# Recognition of a Bacteroidota phosphoribosylpyrophosphate synthetase by an antibody Fv

The target is a phosphoribosylpyrophosphate synthetase from Bacteroidota, or possibly one domain of it.

Target sequence: MSNEYAKNERDNIEKYQAKGYTSNFSVVDGKLVDVEEKTKYTPQQVFVVEEHRYEGMSNPSDMSILYVIKTEDNNKGTALIGYGPTGNLNAAEFFKDIPKENYNN

Starting Fv: VH: QVQLVQSGAEVKKPGASVKVSCKASGYTLRKQAINWVRQAPGQGLEWMGDIGKHDDNIQYDKKFQGRVTMTRDTSISTAYMELSRLRSDDTAVYYCARVLKLTEDNTNKEVWGQGTTVTVSS VL: DIQMTQSPSFLSASVGDRVTITCRASQGIIRLLAWYQQKPEKAPKRLIYAASRLQSGVPSRFSGSGSGTEFTLTISSLQPEDFATYYCQQMSGDPTTFGQGTKLEIK

Here is the predicted structure of the unmutated complex.
Amino acid sequence: MSNEYAKNERDNIEKYQAKGYTSNFSVVDGKLVDVEEKTKYTPQQVFVVEEHRYEGMSNPSDMSILYVIKTEDNNKGTALIGYGPTGNLNAAEFFKDIPKENYNN
Amino acid sequence: QVQLVQSGAEVKKPGASVKVSCKASGYTLRKQAINWVRQAPGQGLEWMGDIGKHDDNIQYDKKFQGRVTMTRDTSISTAYMELSRLRSDDTAVYYCARVLKLTEDNTNKEVWGQGTTVTVSS
Amino acid sequence: DIQMTQSPSFLSASVGDRVTITCRASQGIIRLLAWYQQKPEKAPKRLIYAASRLQSGVPSRFSGSGSGTEFTLTISSLQPEDFATYYCQQMSGDPTTFGQGTKLEIK
Repeated sequence: MSNEYAKNERDNIEKYQAKGYTSNFSVVDGKLVDVEEKTKYTPQQVFVVEEHRYEGMSNPSDMSILYVIKTEDNNKGTALIGYGPTGNLNAAEFFKDIPKENYNN
Repeated sequence: QVQLVQSGAEVKKPGASVKVSCKASGYTLRKQAINWVRQAPGQGLEWMGDIGKHDDNIQYDKKFQGRVTMTRDTSISTAYMELSRLRSDDTAVYYCARVLKLTEDNTNKEVWGQGTTVTVSS
Repeated sequence: DIQMTQSPSFLSASVGDRVTITCRASQGIIRLLAWYQQKPEKAPKRLIYAASRLQSGVPSRFSGSGSGTEFTLTISSLQPEDFATYYCQQMSGDPTTFGQGTKLEIK
């Protein structure tokens, strides 16, 4: 059962899935990985089209970011990365290492 | 080596439909998005739509919405584009294209079919 | 929709010349831009992706640069086989769109 912040995250994921952003990405061993296809990407190969930030309902320091991603080989999808006390610091470092010119400004 | 082989040329009258096939040959490990692009004589490239990794993930350009249907039959590695209510300005070469993903390589390849000429004349 | 405008529409040049073709996007597309070469009666062939990444098997005389809204394709020393029509394509927005093309002819 989702709380209000988890519902908003799910709604945005579904919105982008409807636009064709259907791949699910995670960070493993310093690479972005398409979970289903197992394709691996370096930070240089990743483009961030949008970011959406969410705060935890009970603890605002429990932040997460939904990254809307396109890759050099035309893969499109999302990665949901937590930044709170239980967050994945290795994933945060991956997104920090993405070249600034690969972010939509 | 992966190739995309398209069905042969078609001559149609206005009001008819055409269904172009695009068959992948060679071994592929994964479904990939398939794009359809057309080119009228002497004109530039025009994106028509794509069908993504999943058959319900289809995007059409608004110009063709309501007249185009894109489908895939994975059992025979073939994609289809059907355009209905043809008009003379639908005369063009129709291409399918896809990107090959290389799981252990930082490079990618883009493969195009040879094109299918559709001529619509009364 | 994001419009892509190429310039020039036509270009006449000699073997050995350095050639630059420009593509401008109506809004920012990051670096999600590809360049294609098309010869008569043939499918397009991708030369460059992600604005500057050279496709495998494409000669190093081809290069691409740019980000945001302005992009260039450069051919450092034209060869006879380079006379063709060139297209840019943006893949940042939905739908993807092509430029109108640049025809490169022998002088």

The site spans strands, loops and helices. It offers acidic side chains (D34, E36, E37, E72, D73), basic ones (K70, K76) and a hydrophobic patch on a strand (F47, V49). Antibody residues are marked VH or VL, while unmarked residues belong to the target. Numbering is sequential along each chain.

All structures and effects on binding are computed with a model, not measured. Each step is compared with the incumbent, the best design up to that point.

## 1. VL D94Y

With VL D94Y in CDR-L3, the modelled interface deteriorates sharply. The aspartate forms salt bridges with K70 and K76 and a hydrogen bond to Y21. The variant cannot be placed reliably, but a bulky, neutral ring is probably a poor substitute for a carboxylate beside these lysines. The starting design remains the incumbent.

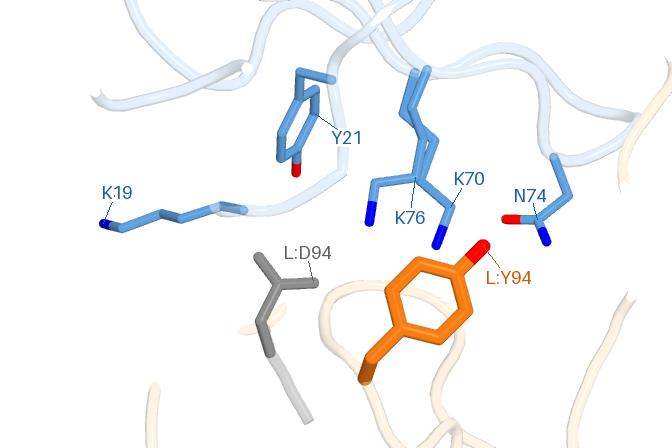
VL D94Y, with the old side chain in gray, the new one in orange, and target residues including Y21, K70 and K76 in blue. In every panel, a dashed line is a polar contact in that particular model; the text goes by what most predictions agree on, which may be fewer bonds.

## 2. VH K31D + VH N106V

The modelled interface deteriorates greatly under VH K31D + VH N106V, and the pair is dropped. In CDR-H1, VH K31 only grazes E37, while VH N106 in CDR-H3 hydrogen-bonds to Q45. Valine cannot make that side-chain bond, and aspartate may repel E37. With no dependable structure for the variant, either mutation could be responsible.

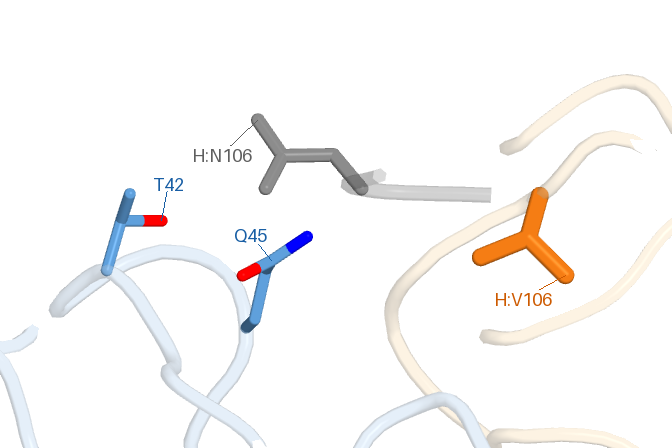
VH N106V beside T42 and Q45, with the variant laid onto the incumbent's pose.

## 3. VH N57Y + VH Q59D

VH N57Y + VH Q59D alters CDR-H2, and the modelled interface deteriorates severely. VH N57 lies lightly against Q17, G20 and T22, and VH Q59 hydrogen-bonds to the backbone of A18. The new contacts are uncertain: tyrosine may crowd the surface, or the shorter aspartate may fail to replace glutamine's bond. Neither is kept.

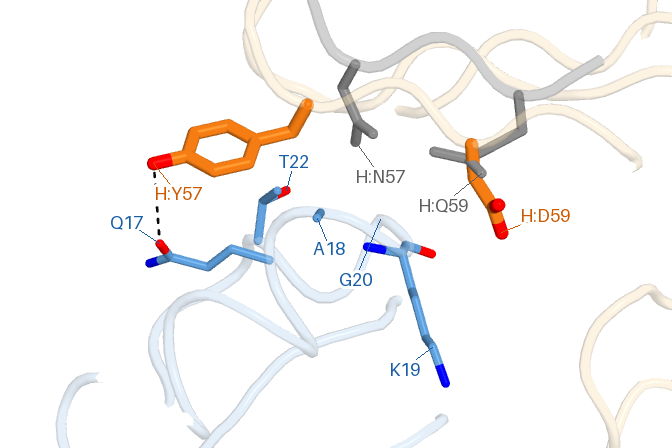
VH N57Y + VH Q59D near Q17, A18, K19, G20 and T22.

## 4. VL A50Y

VL A50Y, in CDR-L2, makes the modelled interface deteriorate steeply. The alanine methyl group rests against F47. An aromatic partner for phenylalanine is chemically plausible, yet no convincing arrangement emerges, which suggests too little room for a ring. Alanine stays.

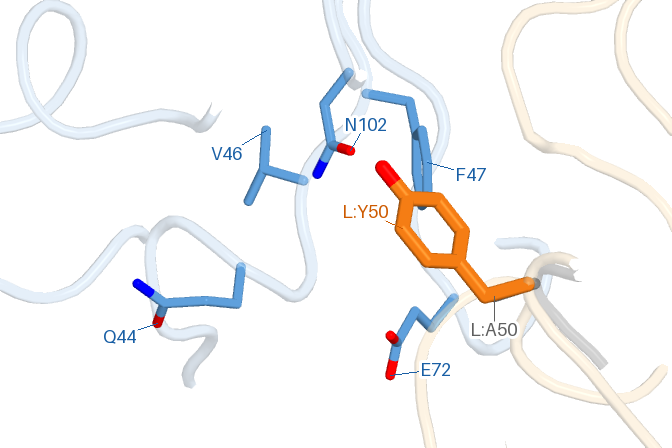
VL A50Y superimposed on the incumbent's pose, near Q44, F47 and E72.

## 5. VL R53A + VL D94T

Under VL R53A + VL D94T, the modelled interface deteriorates heavily, so the incumbent stands. VL R53 in CDR-L2 lies against E72 and forms a salt bridge with it, while VL D94 pairs with K70 and K76. Both replacements are neutral, and the variant's position is unresolved. Lost charge complementarity is a likely cause, though the share of each mutation is unknown.

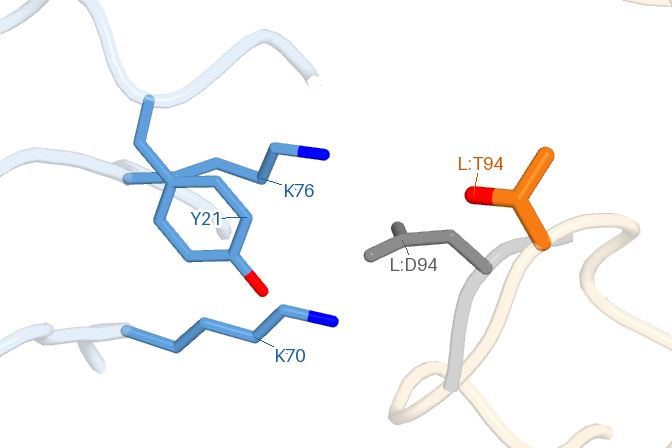
VL D94T overlaid on the incumbent's pose, with Y21, K70 and K76.

## 6. VL Y49S

The modelled interface deteriorates with the framework mutation VL Y49S, which is set aside. The tyrosine packs against E72 despite lying outside the CDRs. Serine's contacts cannot be assigned with confidence, but it is presumably too small to cover the same surface.

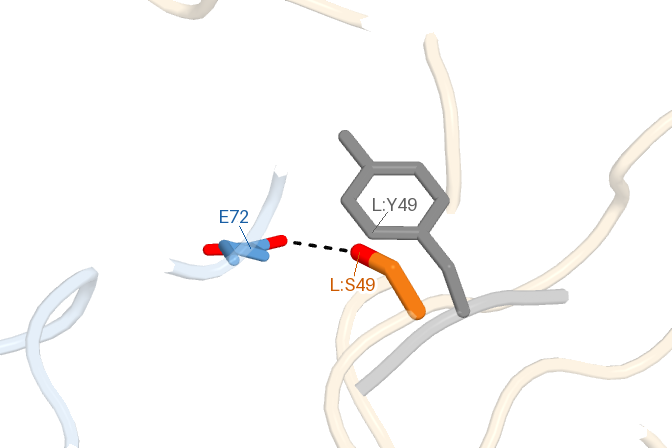
VL Y49S next to E72.

## 7. VH K101P + VL I30G

When VH K101P + VL I30G is introduced, the modelled interface deteriorates sharply. VH K101 in CDR-H3 merely brushes T39, D73 and N75, whereas VL I30 in CDR-L1 nestles among F47, V49, N102, Y103 and N104. Glycine removes that hydrophobic side chain, and proline restricts the backbone of its loop. No reliable complex is available to separate these effects, and the incumbent is unchanged.

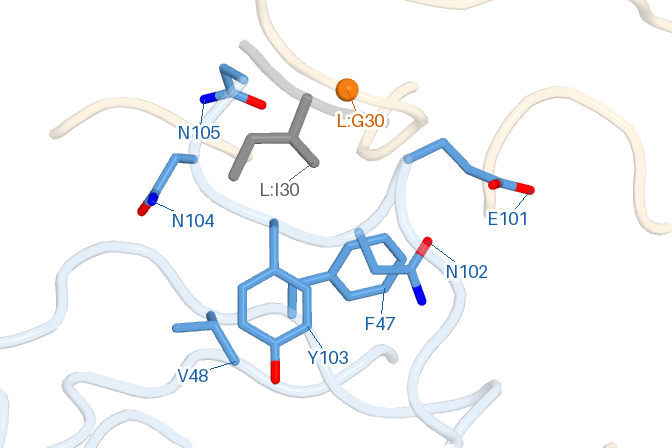
VL I30G with F47, V48 and the stretch from E101 to N105.

## 8. VH R30Y + VH T103Y

VH R30Y + VH T103Y causes the modelled interface to deteriorate and is not retained. VH R30 in CDR-H1 engages E37 through packing, a salt bridge and a hydrogen bond to its backbone. VH T103 in CDR-H3 has no consistent partner. Losing the arginine's charge may matter, but the variant's placement is uncertain and the added bulk in CDR-H3 could also contribute.

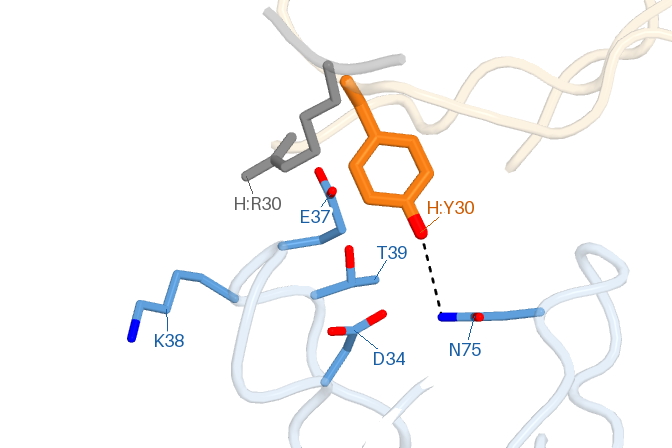
VH R30Y near D34, E37, K38, T39 and N75.

## 9. VL S92F

With VL S92F in CDR-L3, the modelled interface improves. Serine contributes a hydrogen bond from its backbone to K70. Phenylalanine preserves this bond and adds packing against V49 and N104, although VL I30 loses contact with N102. The gain probably comes from covering more of the hydrophobic patch. This variant becomes the incumbent.

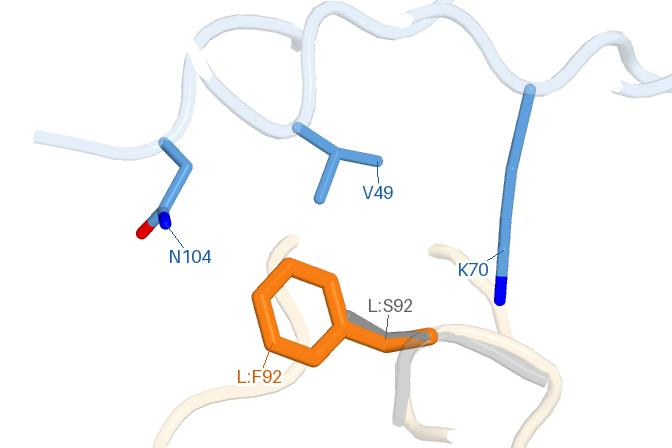
VL S92F with V49, K70 and N104.

## 10. VH N106P + VL M91L

The modelled interface deteriorates greatly with VH N106P + VL M91L, and the pair is discarded. In the incumbent, VH N106 hydrogen-bonds to Q45 and the backbone of K40, while the backbone of VL M91 in CDR-L3 bonds to K70. The variant has no trustworthy pose. Leucine could in principle keep a backbone bond, whereas proline removes the side-chain amide and may reshape CDR-H3.

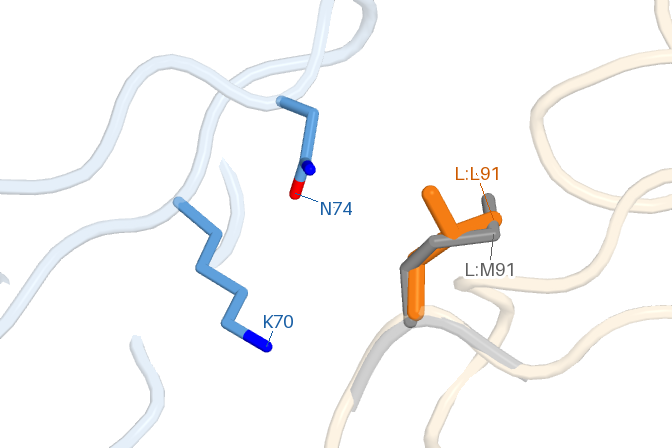
VL M91L beside K70 and N74.

## 11. VH Q59Y

On introducing VH Q59Y, the modelled interface deteriorates. The CDR-H2 glutamine packs against K19 in the incumbent, but tyrosine makes only glancing contact there. A rigid ring seems to follow this edge of the site less well than a flexible amide side chain. Glutamine is retained.

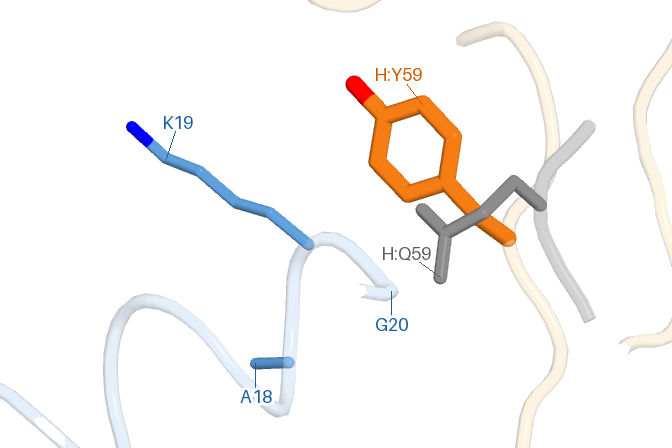
VH Q59Y near A18, K19 and G20.

## 12. VH K101P + VL M91L

VH K101P + VL M91L improves the modelled interface, and both mutations pass into the incumbent. Before the change, VH K101 packs against T39 and D73 and forms a salt bridge with D73; proline scarcely reaches D73. However, neighbouring VH L102 gains packing on Y41 and a hydrogen bond from its backbone to D73, and VH N57 settles against G20. VL L91 keeps the backbone bond to K70.

Proline may hold CDR-H3 in a more suitable shape, although neither mutation is tested alone. Their success together casts suspicion on their earlier partners, VL I30G and VH N106P.

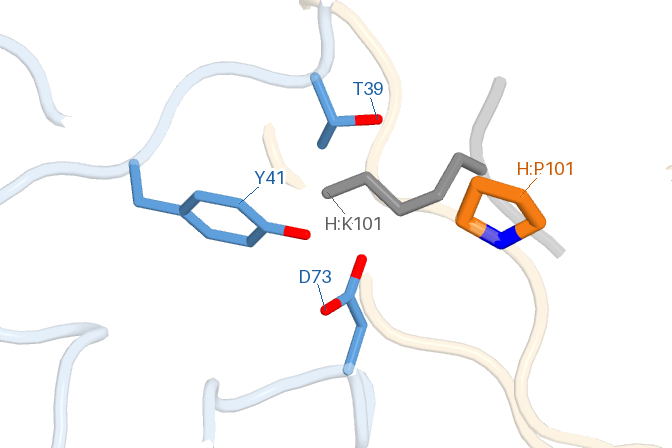
VH K101P with T39, Y41 and D73.

## 13. VH H54R + VL F92Q

With VH H54R + VL F92Q, the modelled interface deteriorates severely, leaving the incumbent in place. In CDR-H2, arginine replaces histidine's hydrogen bond to E36 with a salt bridge, packs against T22 and S23, and bonds to the T22 backbone. Meanwhile VH K53 loses S23 and D34 and rests on N75, and VH Q59 trades its bond to the A18 backbone for one to K76.

VL Q92 keeps the backbone bond to K70 and hydrogen-bonds to N104, but the ring's packing on V49 and N104 disappears, while VL I30 picks up Y103. The new contacts apparently fail to offset a disturbed CDR-H2, lost hydrophobic cover, or both.

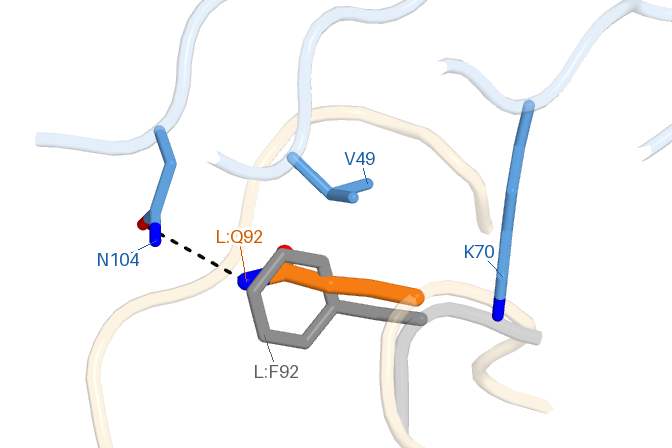
VL F92Q beside V49, K70 and N104.

## 14. VH N108Y + VL R53K

The modelled interface deteriorates after VH N108Y + VL R53K, and neither is adopted. VH N108 in CDR-H3 hydrogen-bonds to the backbone of E72; tyrosine instead packs against E72 and D73. VL K53 preserves the salt bridge with E72 and packs against it. Elsewhere VL D94 gains packing on Y21, but VH N57 leaves G20 and VH L102 loses its backbone bond to D73. The lost hydrogen bonds to this acidic loop offer a plausible explanation.

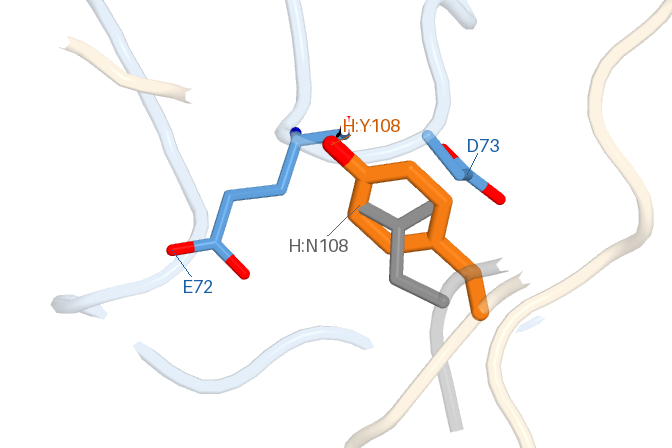
VH N108Y next to E72 and D73.

## 15. VL L32T

VL L32T makes the modelled interface deteriorate sharply. This CDR-L1 leucine spans F47 and K70, whereas threonine reaches only F47. VL I30 also exchanges F47 for Y103, and packing is lost between VH Q59 and K19 and between VH V99 and N74. Changes in both chains suggest that leucine helps seat the whole Fv, and it stays.

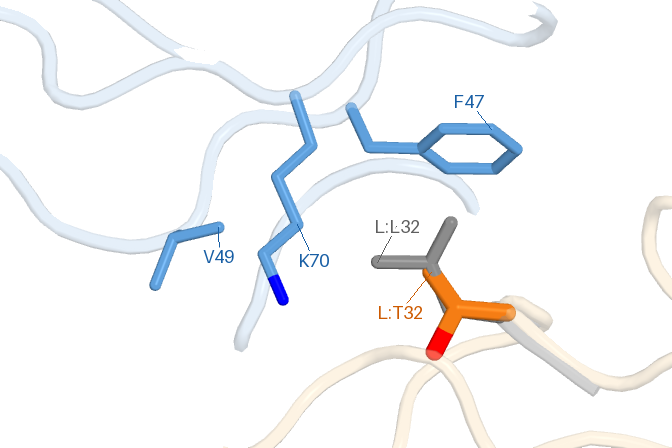
VL L32T with F47, V49 and K70.

## 16. VH K53R + VL R31L

Under VH K53R + VL R31L, the modelled interface improves, giving a new incumbent. In CDR-H2, arginine keeps lysine's hydrogen bond to S23 and salt bridge with D34, adds a salt bridge with E36, and packs against E36 and E37. Its broad guanidinium group appears well suited to clustered carboxylates.

In CDR-L1, leucine retains the packing on F47 and E101 but gives up a hydrogen bond to N102. VL R53 gains a bond to the Q44 backbone and VL D94 packs against Y21, while VH N57 loses G20. The credit belongs to the pair.

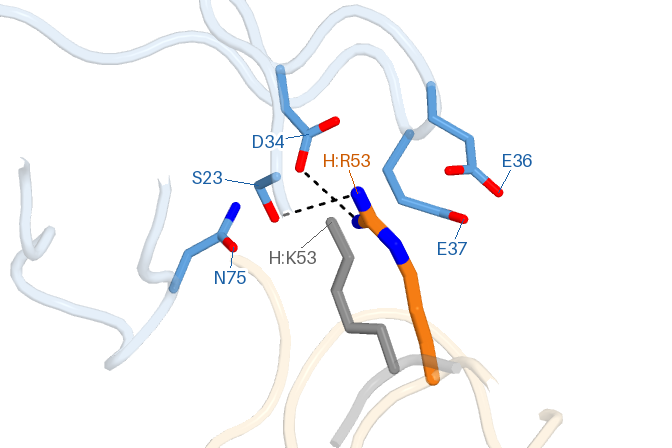
VH K53R among S23, D34, E36, E37 and N75.

## The resulting design and the target's preferences

The best design of the series carries VH K53R + VH K101P + VL R31L + VL M91L + VL S92F. Its modelled interface improves greatly on the start and is predicted with confidence.

Final Fv: VH: QVQLVQSGAEVKKPGASVKVSCKASGYTLRKQAINWVRQAPGQGLEWMGDIGRHDDNIQYDKKFQGRVTMTRDTSISTAYMELSRLRSDDTAVYYCARVLPLTEDNTNKEVWGQGTTVTVSS VL: DIQMTQSPSFLSASVGDRVTITCRASQGIILLLAWYQQKPEKAPKRLIYAASRLQSGVPSRFSGSGSGTEFTLTISSLQPEDFATYYCQQLFGDPTTFGQGTKLEIK

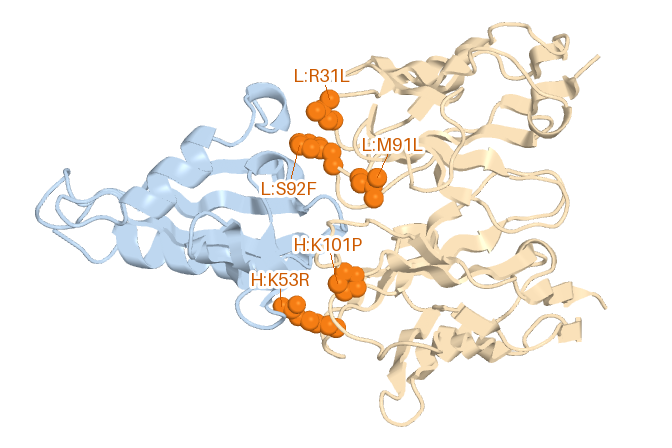
The whole final complex, with the target in pale blue, the Fv in pale orange and side chains that differ from the start as orange spheres.

Over F47 and V49, the predictions favor hydrophobic side chains of fitted size: small at VL A50, aliphatic at VL L32 and aromatic at VL F92. Paired mutations give less direct support to VL I30 and VL L31.

Around this patch they favor complementary charge, most clearly the acidic VL D94 facing K70 and K76. Basic side chains appear to suit the acidic regions, with VH R53 at D34 and E36, and VL R53 at E72, where the ring of VL Y49 also helps. The preferred design keeps the amides of VH Q59, VH N106 and VH N108 for hydrogen bonding, along with a proline-containing CDR-H3 that brings VH L102 against Y41 and D73.

The predictions argue against neutralizing VL D94, shrinking VL L32 or VL Y49, and putting a bulky ring at VL A50 or VH Q59. They also caution against new contacts that come at the expense of a neighbour's hydrogen bonds or salt bridges.